The target was a type II toxin-antitoxin system RelE/ParE family toxin from Selenomonas.

Target sequence: MRYRLIVPAYVEAQIDACIAYIVQTLHNPDAARSVLDELVETYERLSCLPEAAPLCRDAYLRAKNYRIITLPHHHYLLIYRMEERIVYVVGFFHMRENYRDKL

Starting nanobody (numbered sequentially): EVQLLESGGGLVQAGDSLRLSCAASGRTFNRNFMGWFRQAPGKEREFVAAISSIEGKTYYADSVKGRFTISRDNAKNTVYLQMNSLKPEDTAIYYCAALPIAGASLIQQPELYRYWGQGTQVTVSS

A model of the two together, with the target as the first chain:
Amino acid sequence: MRYRLIVPAYVEAQIDACIAYIVQTLHNPDAARSVLDELVETYERLSCLPEAAPLCRDAYLRAKNYRIITLPHHHYLLIYRMEERIVYVVGFFHMRENYRDKL
Amino acid sequence: EVQLLESGGGLVQAGDSLRLSCAASGRTFNRNFMGWFRQAPGKEREFVAAISSIEGKTYYADSVKGRFTISRDNAKNTVYLQMNSLKPEDTAIYYCAALPIAGASLIQQPELYRYWGQGTQVTVSS
């Protein structure tokens, strides 16, 4: 049973900025491709079994029922929430970012 | 997973027209692009054209602008490249490709496209 995945334009912009930085500033298109591949795989997992990932440990984010899923081999994560059969992605961040303050 | 199948390549004379087709199957995402790249022998793949899945916005390399038109048939999940006023310099293998997540600023980077067709040869004789 599949969930509908919603990725808002501002989250897509976060991803685009990250990928553009890796390609254009760090000159590492192989790493950028790998991040995109893992995002595709992560989006598929969220569409199939979004309840498998834990709620955020931060009390503020947990109170909003925000969940966190990390990319397997890169230091990036998605924050998302669920409503019925819909998954709403609320942010894409590097693990070292203070993403709590940005949500 | 997305599978891409090109058709429509061939041998034509300079000034002729040719239409390439790319049928896509499989899962798509909210924001994706489908596009065409080409590769002449001994050269790197170069961007030709792309179309966005949502807005239908089109993008072209300068070398083909005004001569080539990319379009999409959503009912058939197929992208077309109409190539008019063909020149010998257009001779190449043409590849269909899909970029499922990234935005317009990245559409010309072949390294970022996850899904590729097998390619179709276009040869333009003078």

All structures and binding outcomes below were computed, and none was measured.

## Design 1: L106F

Leu106, in the binder's CDR3, lay against target Ile19 and Ala20. In the computational screen, L106F was predicted to strengthen binding, and this design became the incumbent. Phe106 contacted target Asp16, Ile19 and Leu36, while binder Ser105 gained backbone hydrogen bonds to target Asp16 and Gln24. The larger ring probably covered hydrophobic surface beyond the leucine's reach.

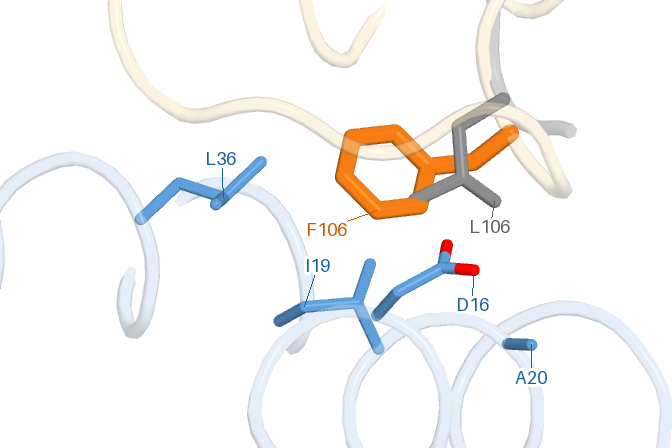
L106F (old side chain gray, new orange) with target Asp16, Ile19, Ala20 and Leu36 (blue). Each close-up shows one of several predicted models, with close polar atoms joined by dashes; the text goes by what most predictions agree on, which may be fewer bonds.

## Design 2: E111K+L112Y

In CDR3, Glu111 made a backbone hydrogen bond to target Arg33, and Leu112 touched target Val23, Ala32, Arg33 and Leu36. E111K+L112Y was notable for greatly impairing predicted binding, and was discarded. The binder could not be placed reliably, leaving its new contacts unknown. Repulsion from target Arg33 or crowding by the tyrosine may have contributed.

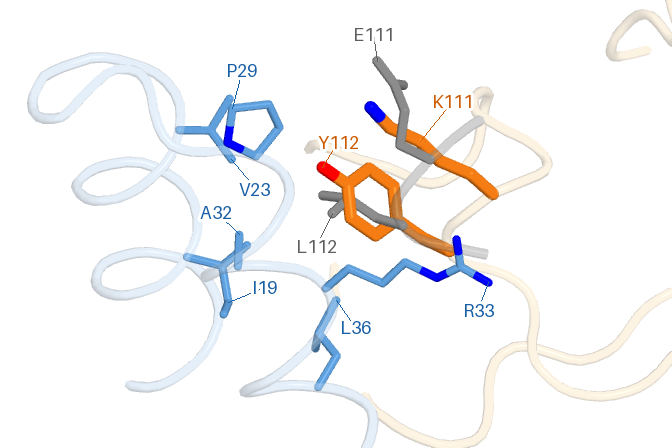
E111K+L112Y with target Val23, Pro29, Ala32, Arg33 and Leu36.

## Design 3: G103L+A104P

CDR3 residues Gly103 and Ala104 only grazed target Asp16. The G103L+A104P variant was expected to bind more tightly than the incumbent, and replaced it. Leu103 nestled against target Ile15, Asp16, Ile19 and Leu36, and Pro104 against Asp16. The leucine plausibly filled a hydrophobic space and the proline may have stiffened the loop, but their effects were not separated.

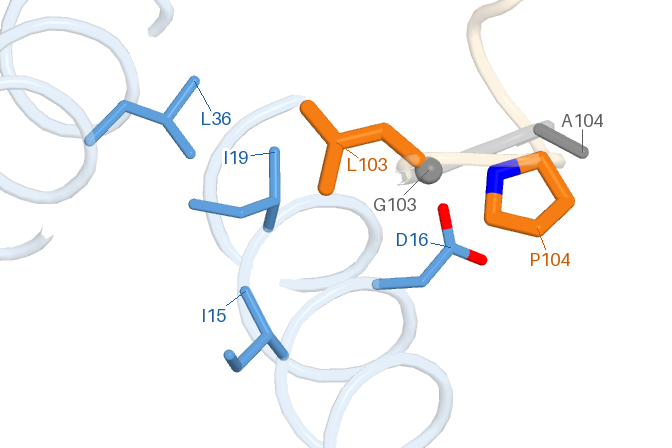
G103L+A104P with target Ile15, Asp16, Ile19 and Leu36.

## Design 4: R31N+F106L+P110L

Arg31 in CDR1 touched target Ala9 and formed a salt bridge with target Glu12. In CDR3, Phe106 now contacted target Ile19, Ala20 and Val23, while Pro110 had no stable partner. R31N+F106L+P110L improved predicted affinity and was carried forward. Asn31 hydrogen-bonded to Glu12, Leu106 added target Gln24 to the ring's contacts, and Leu110 remained unengaged. With binder Leu103 covering target Leu36, the ring may have become dispensable, although no single mutation could be credited.

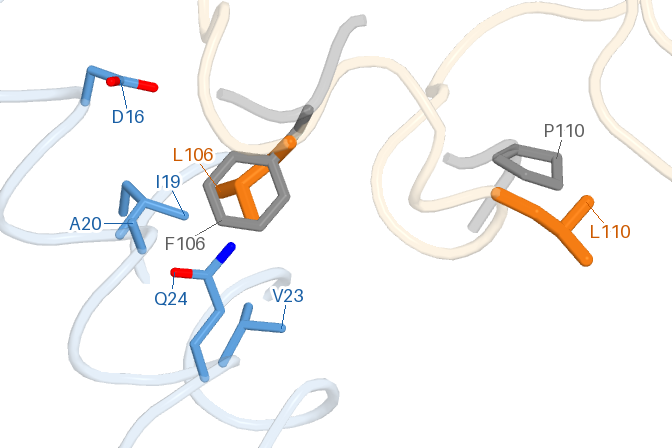
F106L+P110L with target Ile19, Ala20, Val23 and Gln24.

## Design 5: L99Y+S105N

In CDR3, Leu99 brushed target Leu36, and Ser105 hydrogen-bonded to target Asp16 and Gln24. The screen predicted that L99Y+S105N would weaken binding severely, so the incumbent stood. Tyr99 formed hydrogen bonds to target Leu36 and Asp37, while Asn105 held Asp16 but lost Gln24. Binder Ile101 and Leu106 also lost contact with target Leu36 and Val23, respectively, suggesting that the new polar bonds came at the expense of hydrophobic packing.

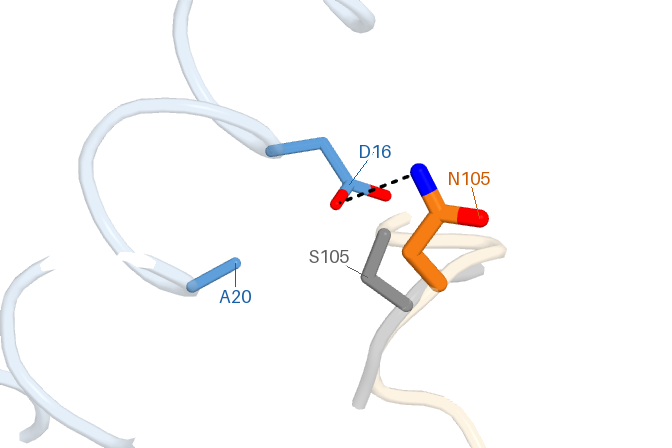
S105N with target Asp16 and Ala20.

## Design 6: F29Y+N30D+L112F

In CDR1, Phe29 rested on target Leu5, Tyr43 and Glu44, and Asn30 hydrogen-bonded to the backbone of target Val7. Binder Leu112 touched target Ala32 and Arg33. F29Y+N30D+L112F was of interest for impairing modelled binding, and was not kept. Tyr29 hydrogen-bonded to Glu44, Asp30 formed a salt bridge with target Arg4, and Phe112 added target Val23, Pro29 and Leu36. Losses elsewhere may have outweighed these gains, since binder Leu103, Ser105 and Leu106 released target Ile19, Gln24 and Ala20, respectively.

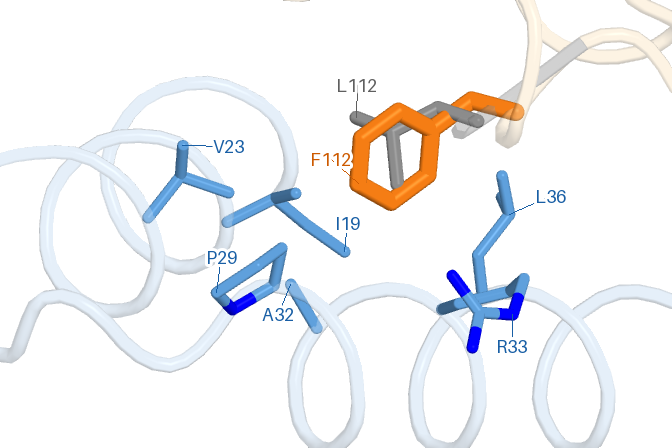
L112F with target Val23, Pro29, Ala32, Arg33 and Leu36.

## Design 7: Q109N

Gln109 in CDR3 leaned on target Val23. The Q109N variant was expected to bind about as tightly as the incumbent, which was retained. The shorter Asn109 scarcely reached Val23, but binder Leu112 picked up that contact, perhaps compensating.

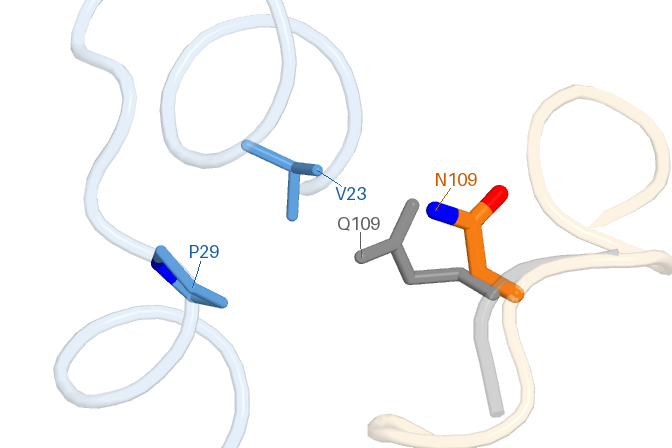
Q109N with target Val23 and Pro29.

## Design 8: N30R

Binder Asn30 hydrogen-bonded to the backbone of target Val7. N30R left predicted affinity essentially as it was and was not adopted. Arg30 lost the bond and lay near the similarly charged target Arg4, suggesting that this position contributed little.

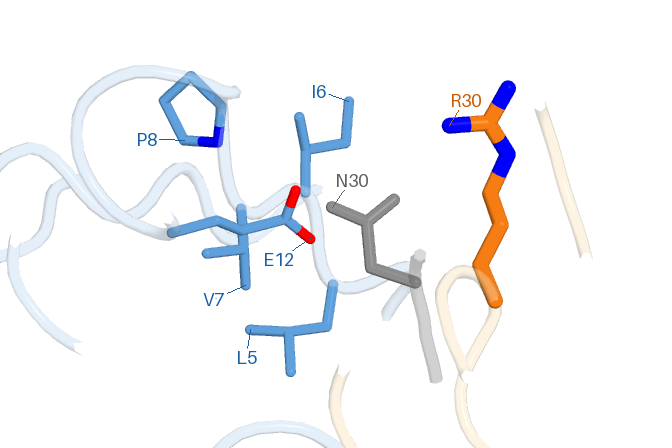
N30R with target Leu5, Ile6, Val7 and Pro8.

## Design 9: F29Y+I101T

Binder Phe29 contacted target Leu5, Tyr43 and Glu44, while Ile101 in CDR3 sat among target Leu36, Leu39, Val40 and Tyr43. In the screen, F29Y+I101T was predicted to weaken binding and was dropped. Tyr29 again hydrogen-bonded to Glu44, whereas Thr101 only skimmed target Glu12, Ile15 and Leu36. A smaller, polar residue probably suited this hydrophobic patch poorly, though a cost from the tyrosine could not be excluded.

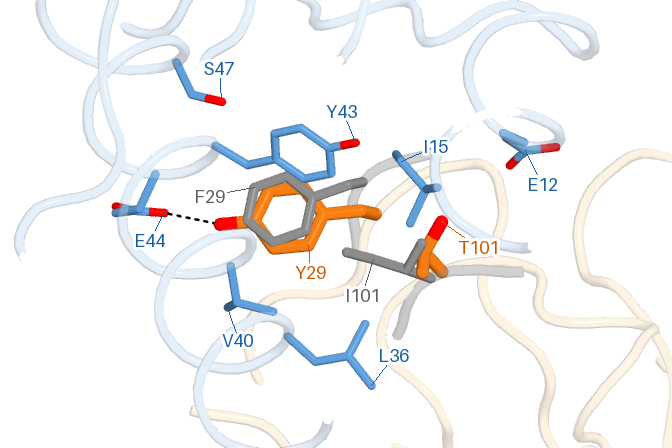
F29Y+I101T with target Ile15, Leu36, Val40, Tyr43 and Glu44.

## Design 10: I101V+L103K

Binder Ile101 occupied the patch around target Leu39 and Val40, and binder Leu103 covered target Ile15, Asp16, Ile19 and Leu36. I101V+L103K merited attention for sharply impairing predicted binding, and the incumbent remained. In a shifted pose, Val101 touched target Ile19 and Leu36, and Lys103 lay against target Asp16 and Ala20. Burying a charge is costly, so the lysine may have avoided the leucine's site, while the shorter valine offered less nonpolar surface.

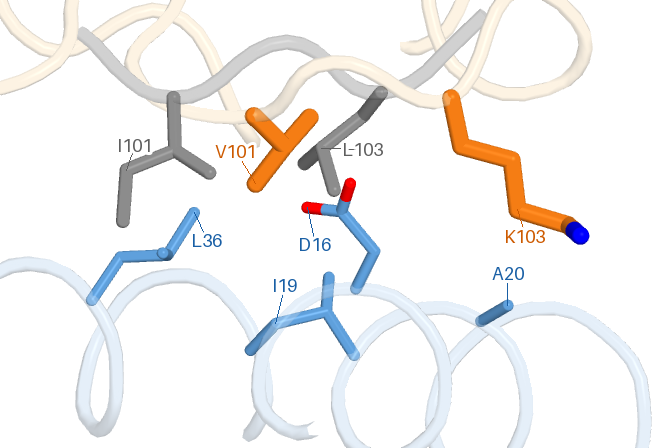
I101V+L103K with target Asp16, Ile19, Ala20 and Leu36, the old binder superimposed on the new pose.

## Design 11: R27Q

Arg27 in CDR1 formed a salt bridge with target Glu44 but also abutted the positive target Arg2. The R27Q variant was expected to bind about as well as the incumbent and was not kept. Gln27 hydrogen-bonded to Arg2. Removing an attraction and a repulsion together may have had little net effect.

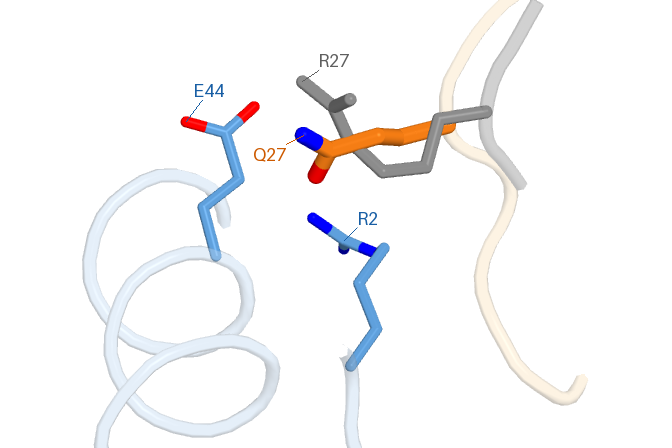
R27Q with target Arg2 and Glu44.

## Design 12: F29K

Binder Phe29 lay against target Leu5, Tyr43 and Glu44. F29K left computed affinity about the same, and the incumbent stood. Lys29 made no persistent contact, and binder Arg27 disengaged. New contacts from binder Asn30 to target Tyr43 and binder Leu112 to target Val23 may have compensated, or the ring may have mattered little.

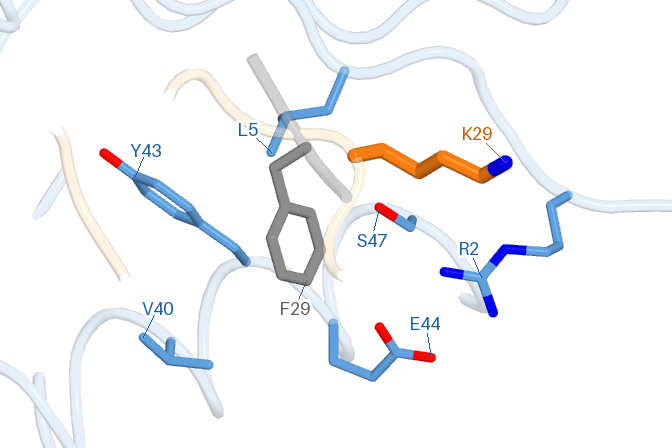
F29K with target Leu5, Tyr43 and Glu44.

## Design 13: R27T

Binder Arg27 contacted target Arg2 and Glu44. The screen predicted roughly unchanged binding for R27T, which was set aside. Thr27 had no lasting target contact, again suggesting that the arginine gave little net benefit.

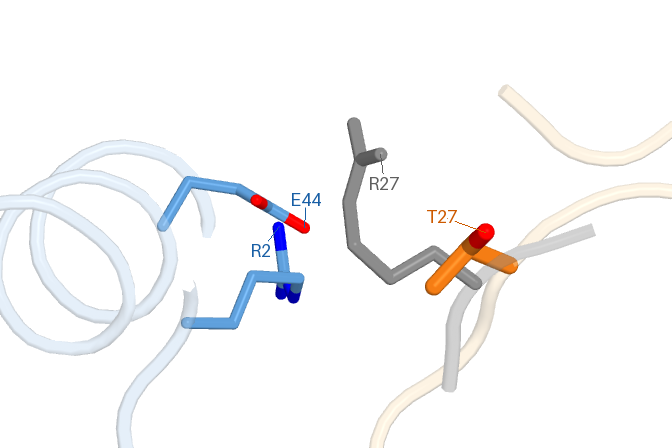
R27T with target Arg2 and Glu44.

## Design 14: F29L

Binder Phe29 touched target Leu5, Tyr43 and Glu44. F29L was informative in that it hardly moved predicted binding, and it was not adopted. Leu29 kept the Tyr43 and Glu44 contacts but lost Leu5. An aromatic ring appeared unnecessary here.

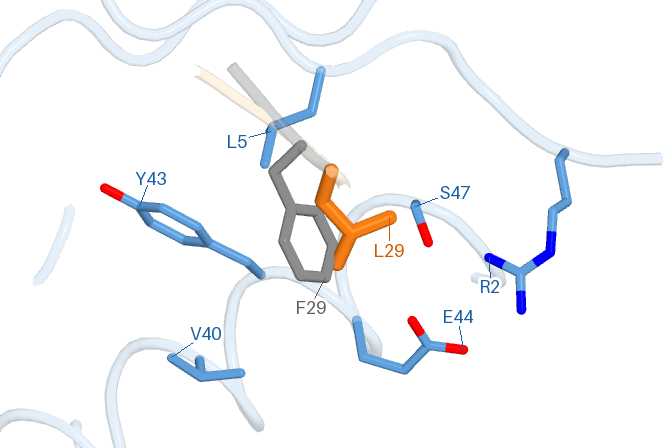
F29L with target Leu5, Tyr43 and Glu44.

## Design 15: N30L+N31Y+P104Y

Binder Asn30 and Asn31 hydrogen-bonded to target Val7 and Glu12, respectively, and binder Pro104 rested on target Asp16. The N30L+N31Y+P104Y variant was expected to bind more weakly than the incumbent and was discarded. Leu30 disengaged, Tyr31 only brushed target Leu5 and Glu12, and Tyr104 made a backbone hydrogen bond to Asp16. Because N30R had tolerated losing the Val7 bond, loss of the Glu12 bond or of the proline seemed the likelier cause.

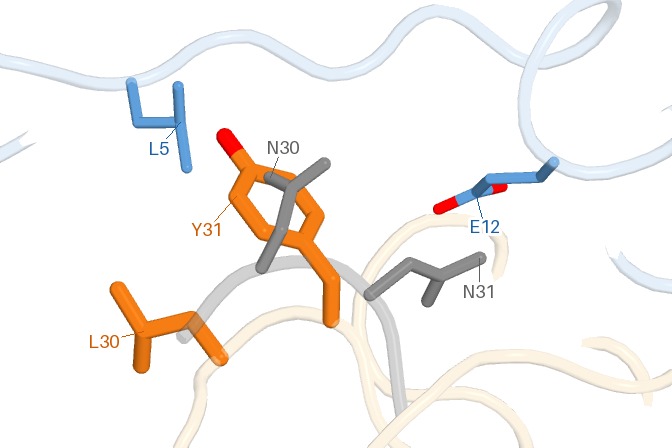
N30L+N31Y with target Leu5 and Glu12, the old binder superimposed on the new pose.

## Design 16: A102P

Ala102 in CDR3 made only marginal contact with target Glu12. A102P improved predicted affinity and became the incumbent. Pro102 pressed against Glu12, and its ring may also have restrained the backbone between binder Ile101 and Leu103.

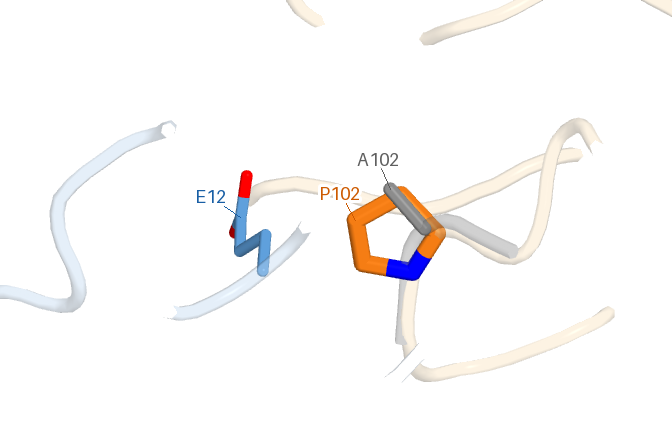
A102P with target Glu12.

## Final design and target preferences

Design 16 was the best overall, with far stronger predicted binding than the starting nanobody and a confidently modelled interface. It carried R31N+A102P+G103L+A104P+P110L, position 106 having returned to leucine.

Final sequence: EVQLLESGGGLVQAGDSLRLSCAASGRTFNNNFMGWFRQAPGKEREFVAAISSIEGKTYYADSVKGRFTISRDNAKNTVYLQMNSLKPEDTAIYYCAALPIPLPSLIQQLELYRYWGQGTQVTVSS

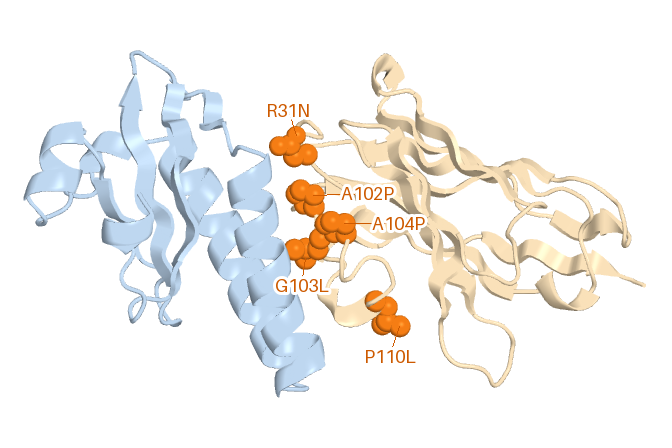
The final complex, with the target pale blue, the binder pale orange and side chains that differ from the start as orange spheres.

The predictions favored a CDR3 that laid nonpolar side chains on the target's helices. Binder Ile101 covered target Leu36, Leu39, Val40 and Tyr43; binder Leu103 covered target Ile15, Ile19 and Leu36; and binder Leu106 covered target Ile19, Ala20 and Val23. Proline was favored at binder position 102 and, together with Leu103, at 104. Around this core, the best design used small polar residues, with binder Asn31 bonding to target Glu12 and binder Ser105 to target Asp16 and Gln24. Binder Pro100 and Arg114 engaged target Val40 and Asp37, respectively, but were never varied.

Binder positions 27, 29, 30 and 109 tolerated the single mutations tried, without predicted gain. The predictions disfavored designs with smaller or polar residues at 101, lysine at 103 or 111, asparagine at 105, or aromatic residues at 31, 99, 104 or 112, although each was tested only in combination. Added hydrogen bonds and salt bridges did not rescue predicted binding when CDR3 packing was disturbed.